Researcher: The target is the GapA-binding peptide SR1P from Bacillaceae: MEANKKWLSIPKEIRSELINNVFCRNCSDVVAIESFTIEDNQFGIVLKGKCQQCGHAVARVIESE

The starting design is an 86-residue minibinder: SLLMKLIYQNALQILFVFFWGEDFKGEDPELKKKFEKFVAELDDAMRKDKKAFREILQNALNYMKKNGLTNSFIERQFEILMKMLQ

Co-folded model of the target and the binder:
């Protein structure tokens, strides 16, 4: 799976930073993303999941080289 | 530089959240097209200088304000990013 491969190619320490710095529109705050899936897009990958604090949908796009 | 890459990634996240809709489905073709334009401009500006990059961020923020695509918390996040580019 292309998206999972791109995600795993990111160093573990950076992956941790990315999942803990996701913008939640409902909380108006930076939160951790949970239960996320990884999708391809033209800019890299998108993590789509749930806000750890409120459970609302959140996502983070990550540009890959 | 590492700083510019971090600023770019944070700007990308903010734009994505507001341009792709609350459910992140990307169903508004006009907003999707505008997002792609700003990202392309930011990517190009990464290869020029901080001033060029800051100008694109300001343009994106102005567009978001004019179109009701932002809130006060996000506007502050953009301002912080632009300040780091000075």
């Amino acid at each position: 799976m292309e998206a999972n491969k791109k995600w795993l190619s990111i160093p573990k320490e950076i992956r941790s930073e990315l999942i803990n710095n996701v913008f939640c529109r409902n909380c108006s705050d930076v939160v951790a993303i949970e239960s996320f899936t990884i999708e391809d897009n033209q800019f890299g990958i998108v993590l789509k999941g749930k806000c750890q604090q409120c459970g609302h949908a959140v996502a983070r796009v990550i540009e890959s080289e | 530089s590492l700083l510019m890459k971090l600023i770019y990634q944070n700007a990308l996240q903010i734009l994505f959240v507001f341009f792709w809709g609350e459910d992140f489905k990307g169903e508004d073709p006009e907003l999707k097209k505008k997002f792609e334009k700003f990202v392309a401009e930011l990517d190009d500006a990464m290869r020029k200088d901080k001033k060029a990059f800051r100008e694109i961020l300001q343009n994106a923020l102005n567009y978001m304000k004019k179109n009701g695509l932002t809130n006060s918390f996000i506007e502050r996040q953009f301002e912080i990013l632009m300040k780091m580019l000075q």

How does it sit?

Modeller: All structures and effects on binding here are computed, not measured. Binder helix 1 lies across target Phe23 and the strand from Arg60 to Glu63. Helix 2 meets target Phe43, and helix 4 meets target Phe23, Ser28 and Asp29. Each design mutates the template, the best binder so far.

Researcher: Binder Trp20, in helix 1, has no steady target contact. Is Trp20Ile a stronger binder than the template?

Modeller: No, it is predicted to be equivalent, so the template stays. Isoleucine finds no lasting partner either.

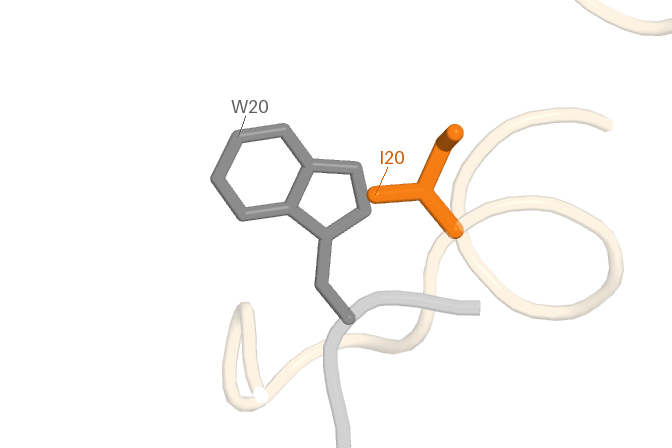
Trp20Ile, with the old side chain gray and the new orange; target residues, blue in close-ups, are too distant to appear. In every panel, a dashed line is a polar contact in that particular model; the text goes by what most predictions agree on, which may be fewer bonds.

Researcher: Binder Gln9, in helix 1, hydrogen-bonds to target Glu63's backbone. Would Gln9Arg make binding worse or better?

Modeller: Neither, as modelled, so Gln9 stays. Arginine forms a salt bridge with target Glu63 but approaches the positive Arg60, and the effects may cancel.

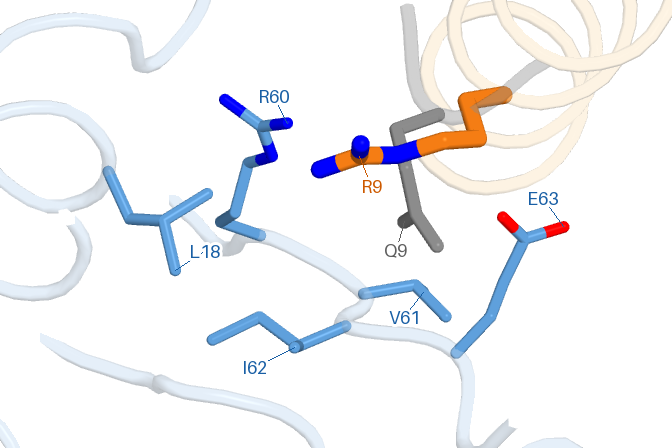
Gln9Arg beside target Leu18, Arg60 and Glu63.

Researcher: Binder Val39, in helix 2, touches target Phe43. What follows from pairing Gln9Arg with Val39Gln?

Modeller: Reduced predicted binding, with no reliable placement. Since Gln9Arg alone is neutral, suspicion falls on putting polar glutamine beside a hydrophobic ring.

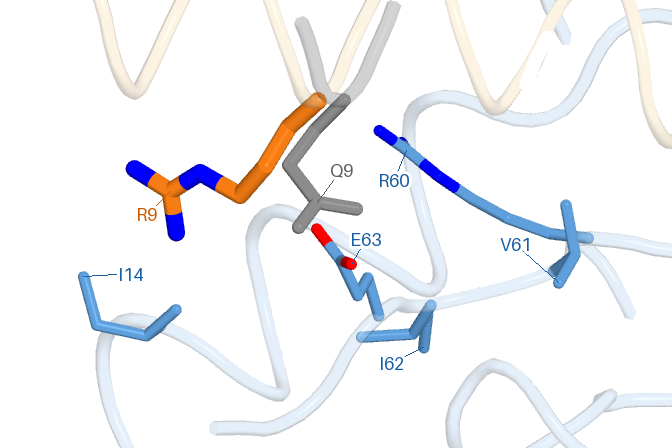
Gln9Arg, laid onto the earlier design's pose, near target Arg60 and Glu63.

Researcher: Binder Glu36, in helix 2, hydrogen-bonds to target Gln42 and touches Phe43. Gain, loss or no change from Glu36Leu?

Modeller: A predicted gain, and this becomes the template. Leucine gives up the hydrogen bond but still meets target Phe43, as binder Phe16 now does. That ring probably prefers nonpolar neighbours.

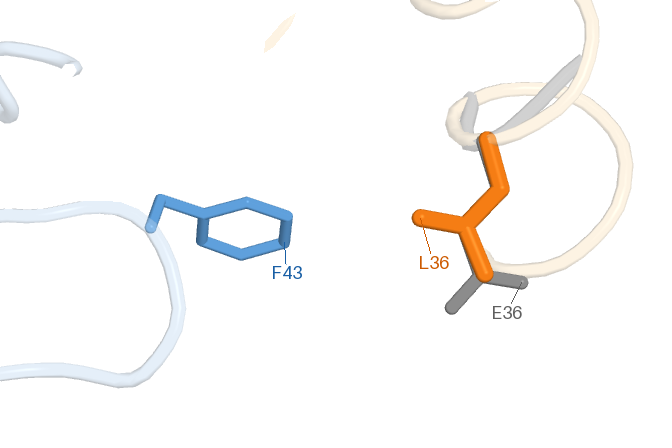
Glu36Leu beside target Phe43, with the earlier binder laid onto the new pose.

Researcher: Binder Leu12, in helix 1, rests against target Glu63. Does Leu12Arg bind more strongly?

Modeller: No, it is predicted to be far weaker, with no dependable pose. Despite the nearby acid, a long, charged side chain may fit poorly against this strand.

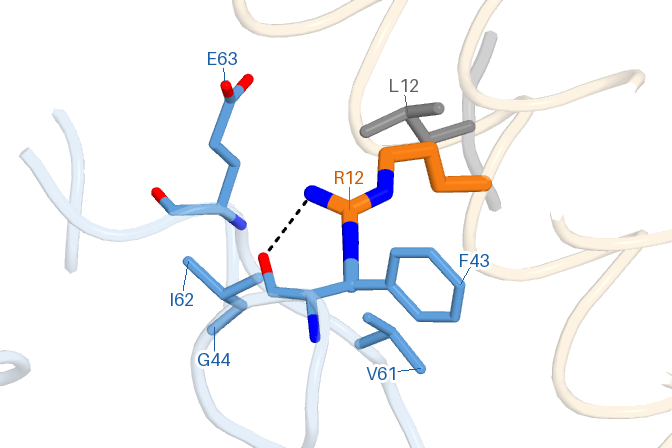
Leu12Arg near target Phe43, Val61 and Glu63.

Researcher: Binder Gln13, in helix 1, hydrogen-bonds to the target backbone at Asn21 and Phe23, and touches Phe23 and Arg60. Would Gln13Asn be worse or better?

Modeller: Worse, by prediction. Asparagine still touches target Arg60 but bonds to Val61's backbone instead. One carbon shorter, it probably cannot reach the original partners.

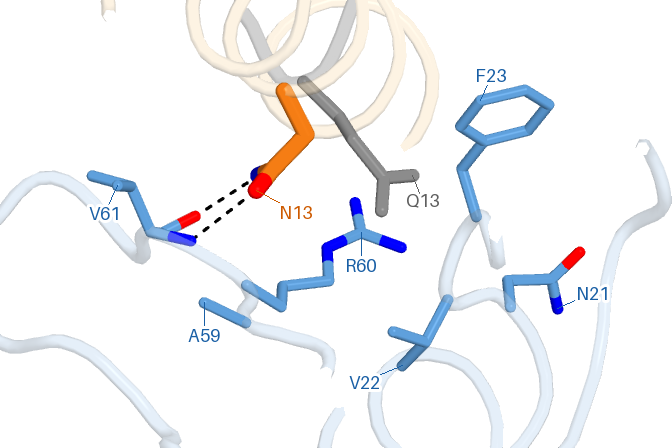
Gln13Asn among target Asn21, Phe23, Arg60 and Val61.

Researcher: Binder Glu22, in a loop, forms a salt bridge with target Arg25. What is the consequence of Gln13Asn plus Glu22Pro?

Modeller: Greatly reduced predicted binding, and an uncertain pose. Proline removes the charge and restricts the loop, which may compound the cost of shortening Gln13.

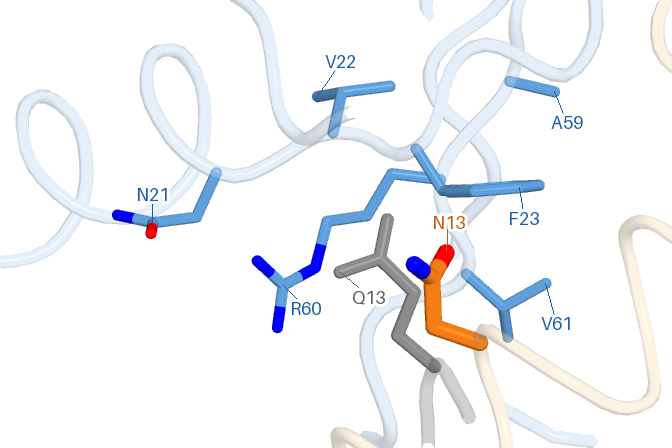
Gln13Asn in the double mutant, near target Asn21, Phe23 and Arg60.

Researcher: Binder Asp43, in helix 2, has no steady contact, though it lies near target Glu63 in the starting design. Gain, loss or no change from Asp43Arg?

Modeller: A computed gain, carried into the template. Arginine forms a salt bridge with target Glu63, plausibly turning repulsion into attraction.

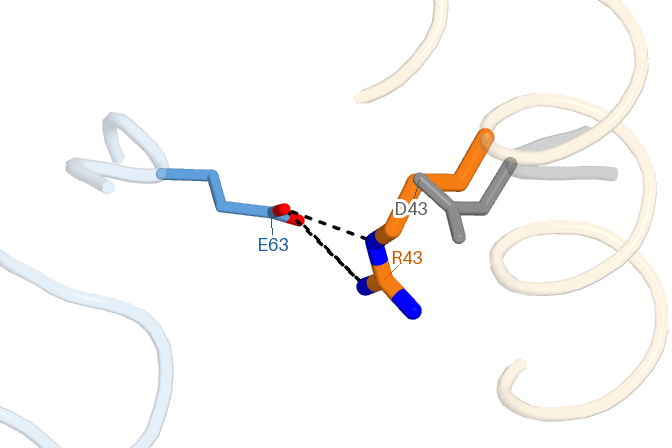
Asp43Arg beside target Glu63.

Researcher: Binder Ile14, in helix 1, and Ile74, in helix 4, both touch target Phe23. Is Ile14Trp with Ile74Ala stronger?

Modeller: Yes, predicted stronger, and both join the template. Tryptophan meets target Phe23, as binder Phe18 now does, while alanine loses contact. The small residue may make room for the large one, but neither can be credited alone.

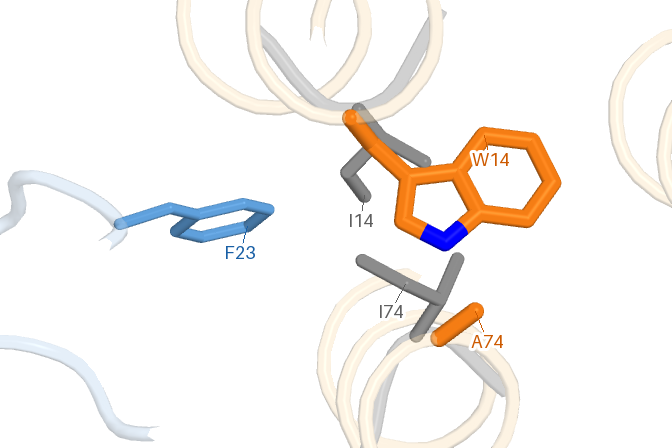
Ile14Trp and Ile74Ala around target Phe23.

Researcher: Binder Val17, in helix 1, lies against target Phe23 and Arg25. Would Val17Gln worsen or improve binding?

Modeller: It is expected to worsen it. Glutamine keeps only target Phe23, which loses its packing with binder Gln13 and Phe18. A polar group probably unsettles this cluster.

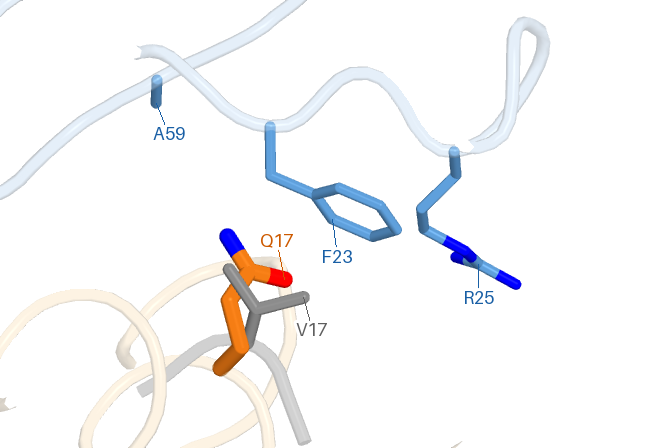
Val17Gln near target Phe23, Arg25 and Ala59.

Researcher: Binder Val39 now lacks a steady partner, while Phe73, in helix 4, covers target Phe23, Ser28 and Asp29. What do Val39His and Phe73Lys do together?

Modeller: They reduce predicted binding, although histidine touches target Phe43 and hydrogen-bonds to Glu63, and lysine pairs with Asp29. Losing the aromatic ring may outweigh these additions, but the mutations' effects are not separated.

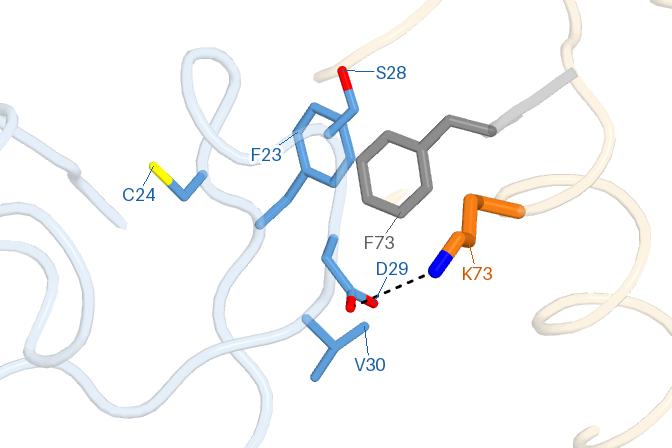
Phe73Lys beside target Phe23, Ser28 and Asp29.

Researcher: Binder Trp14 and Gln77, the latter in helix 4, both contact target Phe23. Gain, loss or no change from Trp14Ile with Gln77Arg?

Modeller: A large predicted loss. Isoleucine holds no contact, arginine only grazes target Val30, and the binder shifts. With Ala74 already small, too little may remain around target Phe23, though either mutation could be responsible.

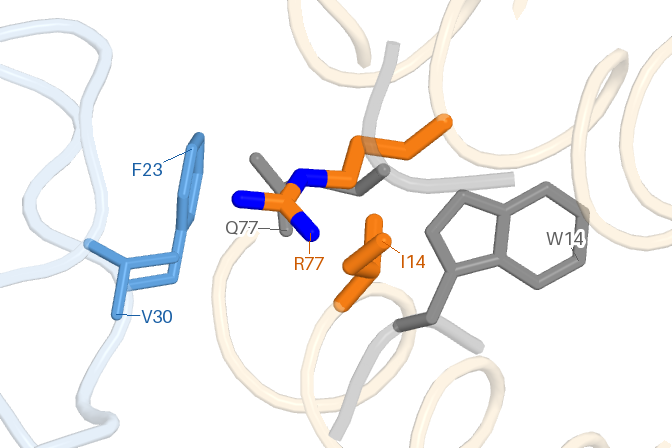
Trp14Ile and Gln77Arg near target Phe23 and Val30.

Researcher: In binder helix 1, Leu6 touches target Glu17, and Tyr8 leans on and hydrogen-bonds to target Glu63. Is Leu6Val with Tyr8Arg stronger?

Modeller: No, far weaker in the prediction. Valine meets target Ile14, and arginine forms salt bridges with target Glu63 and Glu65. These contacts do not explain the drop.

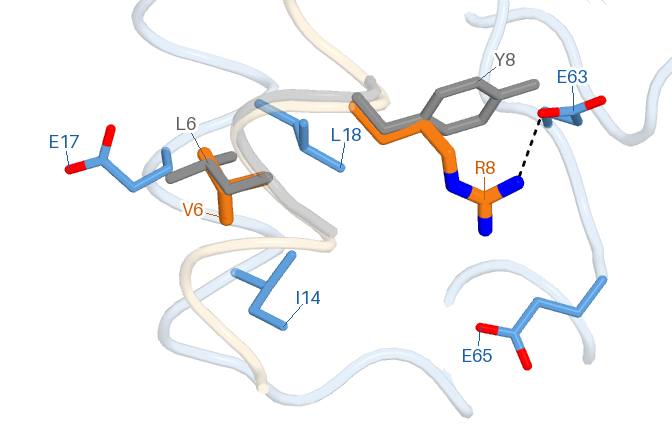
Leu6Val and Tyr8Arg with target Ile14, Glu17, Glu63 and Glu65.

Researcher: Binder Phe73 still covers target Phe23, Ser28 and Asp29. Would Phe73Gly be worse or better?

Modeller: Far worse, as computed. Glycine merely brushes target Ser28. Removing the ring probably uncovers this patch, and glycine may also loosen the helix.

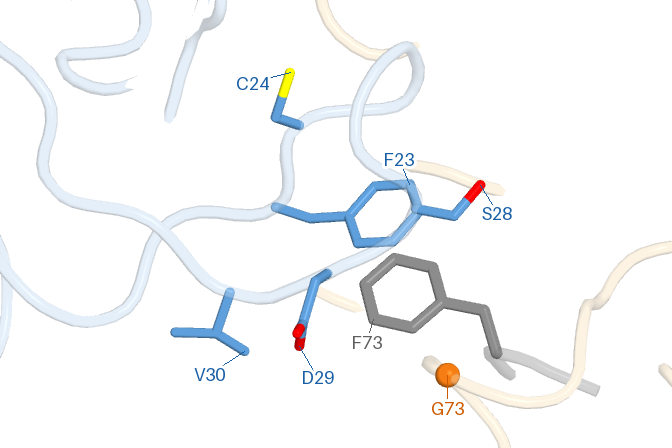
Phe73Gly beside target Phe23, Ser28 and Asp29.

Researcher: Binder Val39 remains without a steady contact. How does Val39Met affect binding?

Modeller: It enhances predicted binding and enters the template. Methionine only skims target Glu63, but binder Leu12 gains target Val61 and Ile62, and binder Trp14 gains target Val30. Other contacts are lost, so the benefit may come from subtly different seating.

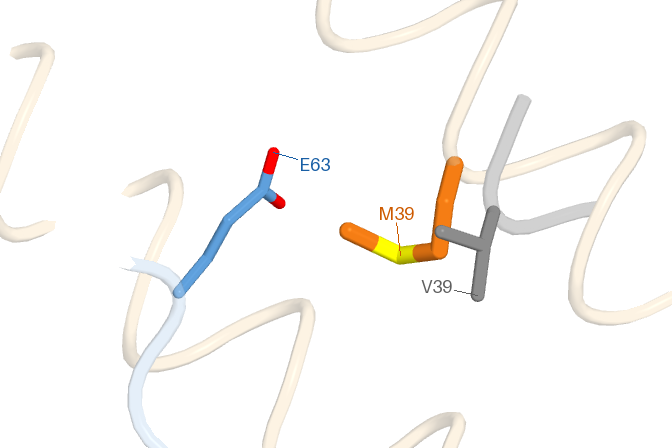
Val39Met near target Glu63.

Researcher: In this template, binder Phe73 touches target Phe23 and Asp29. Gain, loss or no change from Phe73Gly here?

Modeller: A large predicted loss. Glycine's backbone hydrogen-bonds to target Ser28, but the binder moves and helix 1 loses contacts with target Ile14, Glu17 and Leu18. The ring seems to steady the whole arrangement.

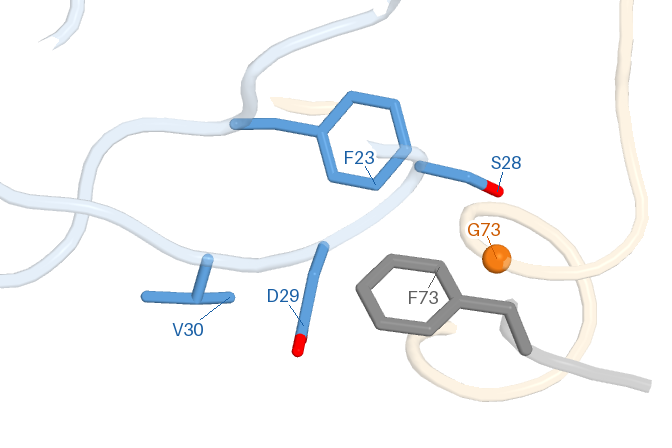
Phe73Gly with target Phe23, Ser28, Asp29 and Val30.

Researcher: Binder Leu12 now lies against target Val61, Ile62 and Glu63. Is Leu12Thr stronger?

Modeller: No, it is modelled as far weaker. Threonine keeps none of those contacts. With arginine also faring badly, the site appears to need leucine's size and nonpolar character.

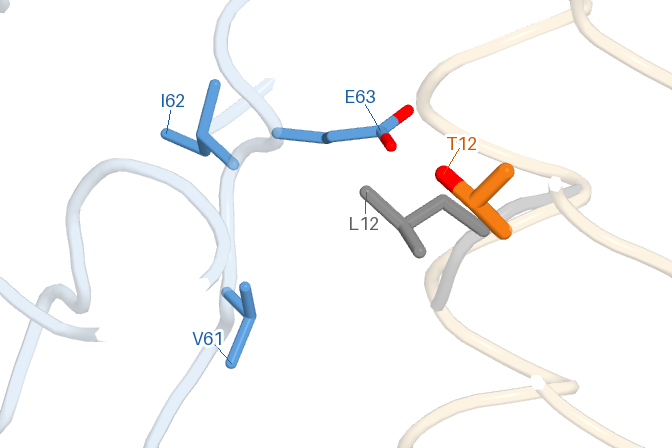
Leu12Thr beside target Val61, Ile62 and Glu63.

Researcher: Which design is best overall?

Modeller: The one carrying Ile14Trp, Glu36Leu, Val39Met, Asp43Arg and Ile74Ala, predicted to bind far better than the start, with a confidently modelled interface: SLLMKLIYQNALQWLFVFFWGEDFKGEDPELKKKFLKFMAELRDAMRKDKKAFREILQNALNYMKKNGLTNSFAERQFEILMKMLQ

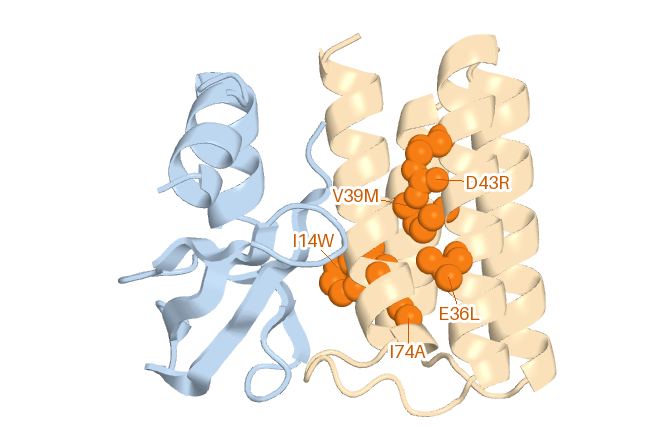
The final complex, with the target pale blue, the binder pale orange and side chains that differ from the start as orange spheres.

Researcher: What does this target want from a binder?

Modeller: The predictions favor aromatic and nonpolar cover around target Phe23, from binder Phe73, Val17 and Trp14, the last paired with a small Ala74. They favor leucine at binder position 12 against the target strand, and glutamine at 13, long enough to reach the backbone of target Asn21 and Phe23. On helix 2, they favor nonpolar Leu36 and Met39, though neither has much direct contact in the final complex, and a positive Arg43 facing target Glu63.

They argue against removing the ring at binder position 73, shortening Gln13, or putting polar side chains at 12 or 17. A new salt bridge alone is no guarantee: the one associated with a clear predicted gain, from Arg43, replaces no existing contact at its own position.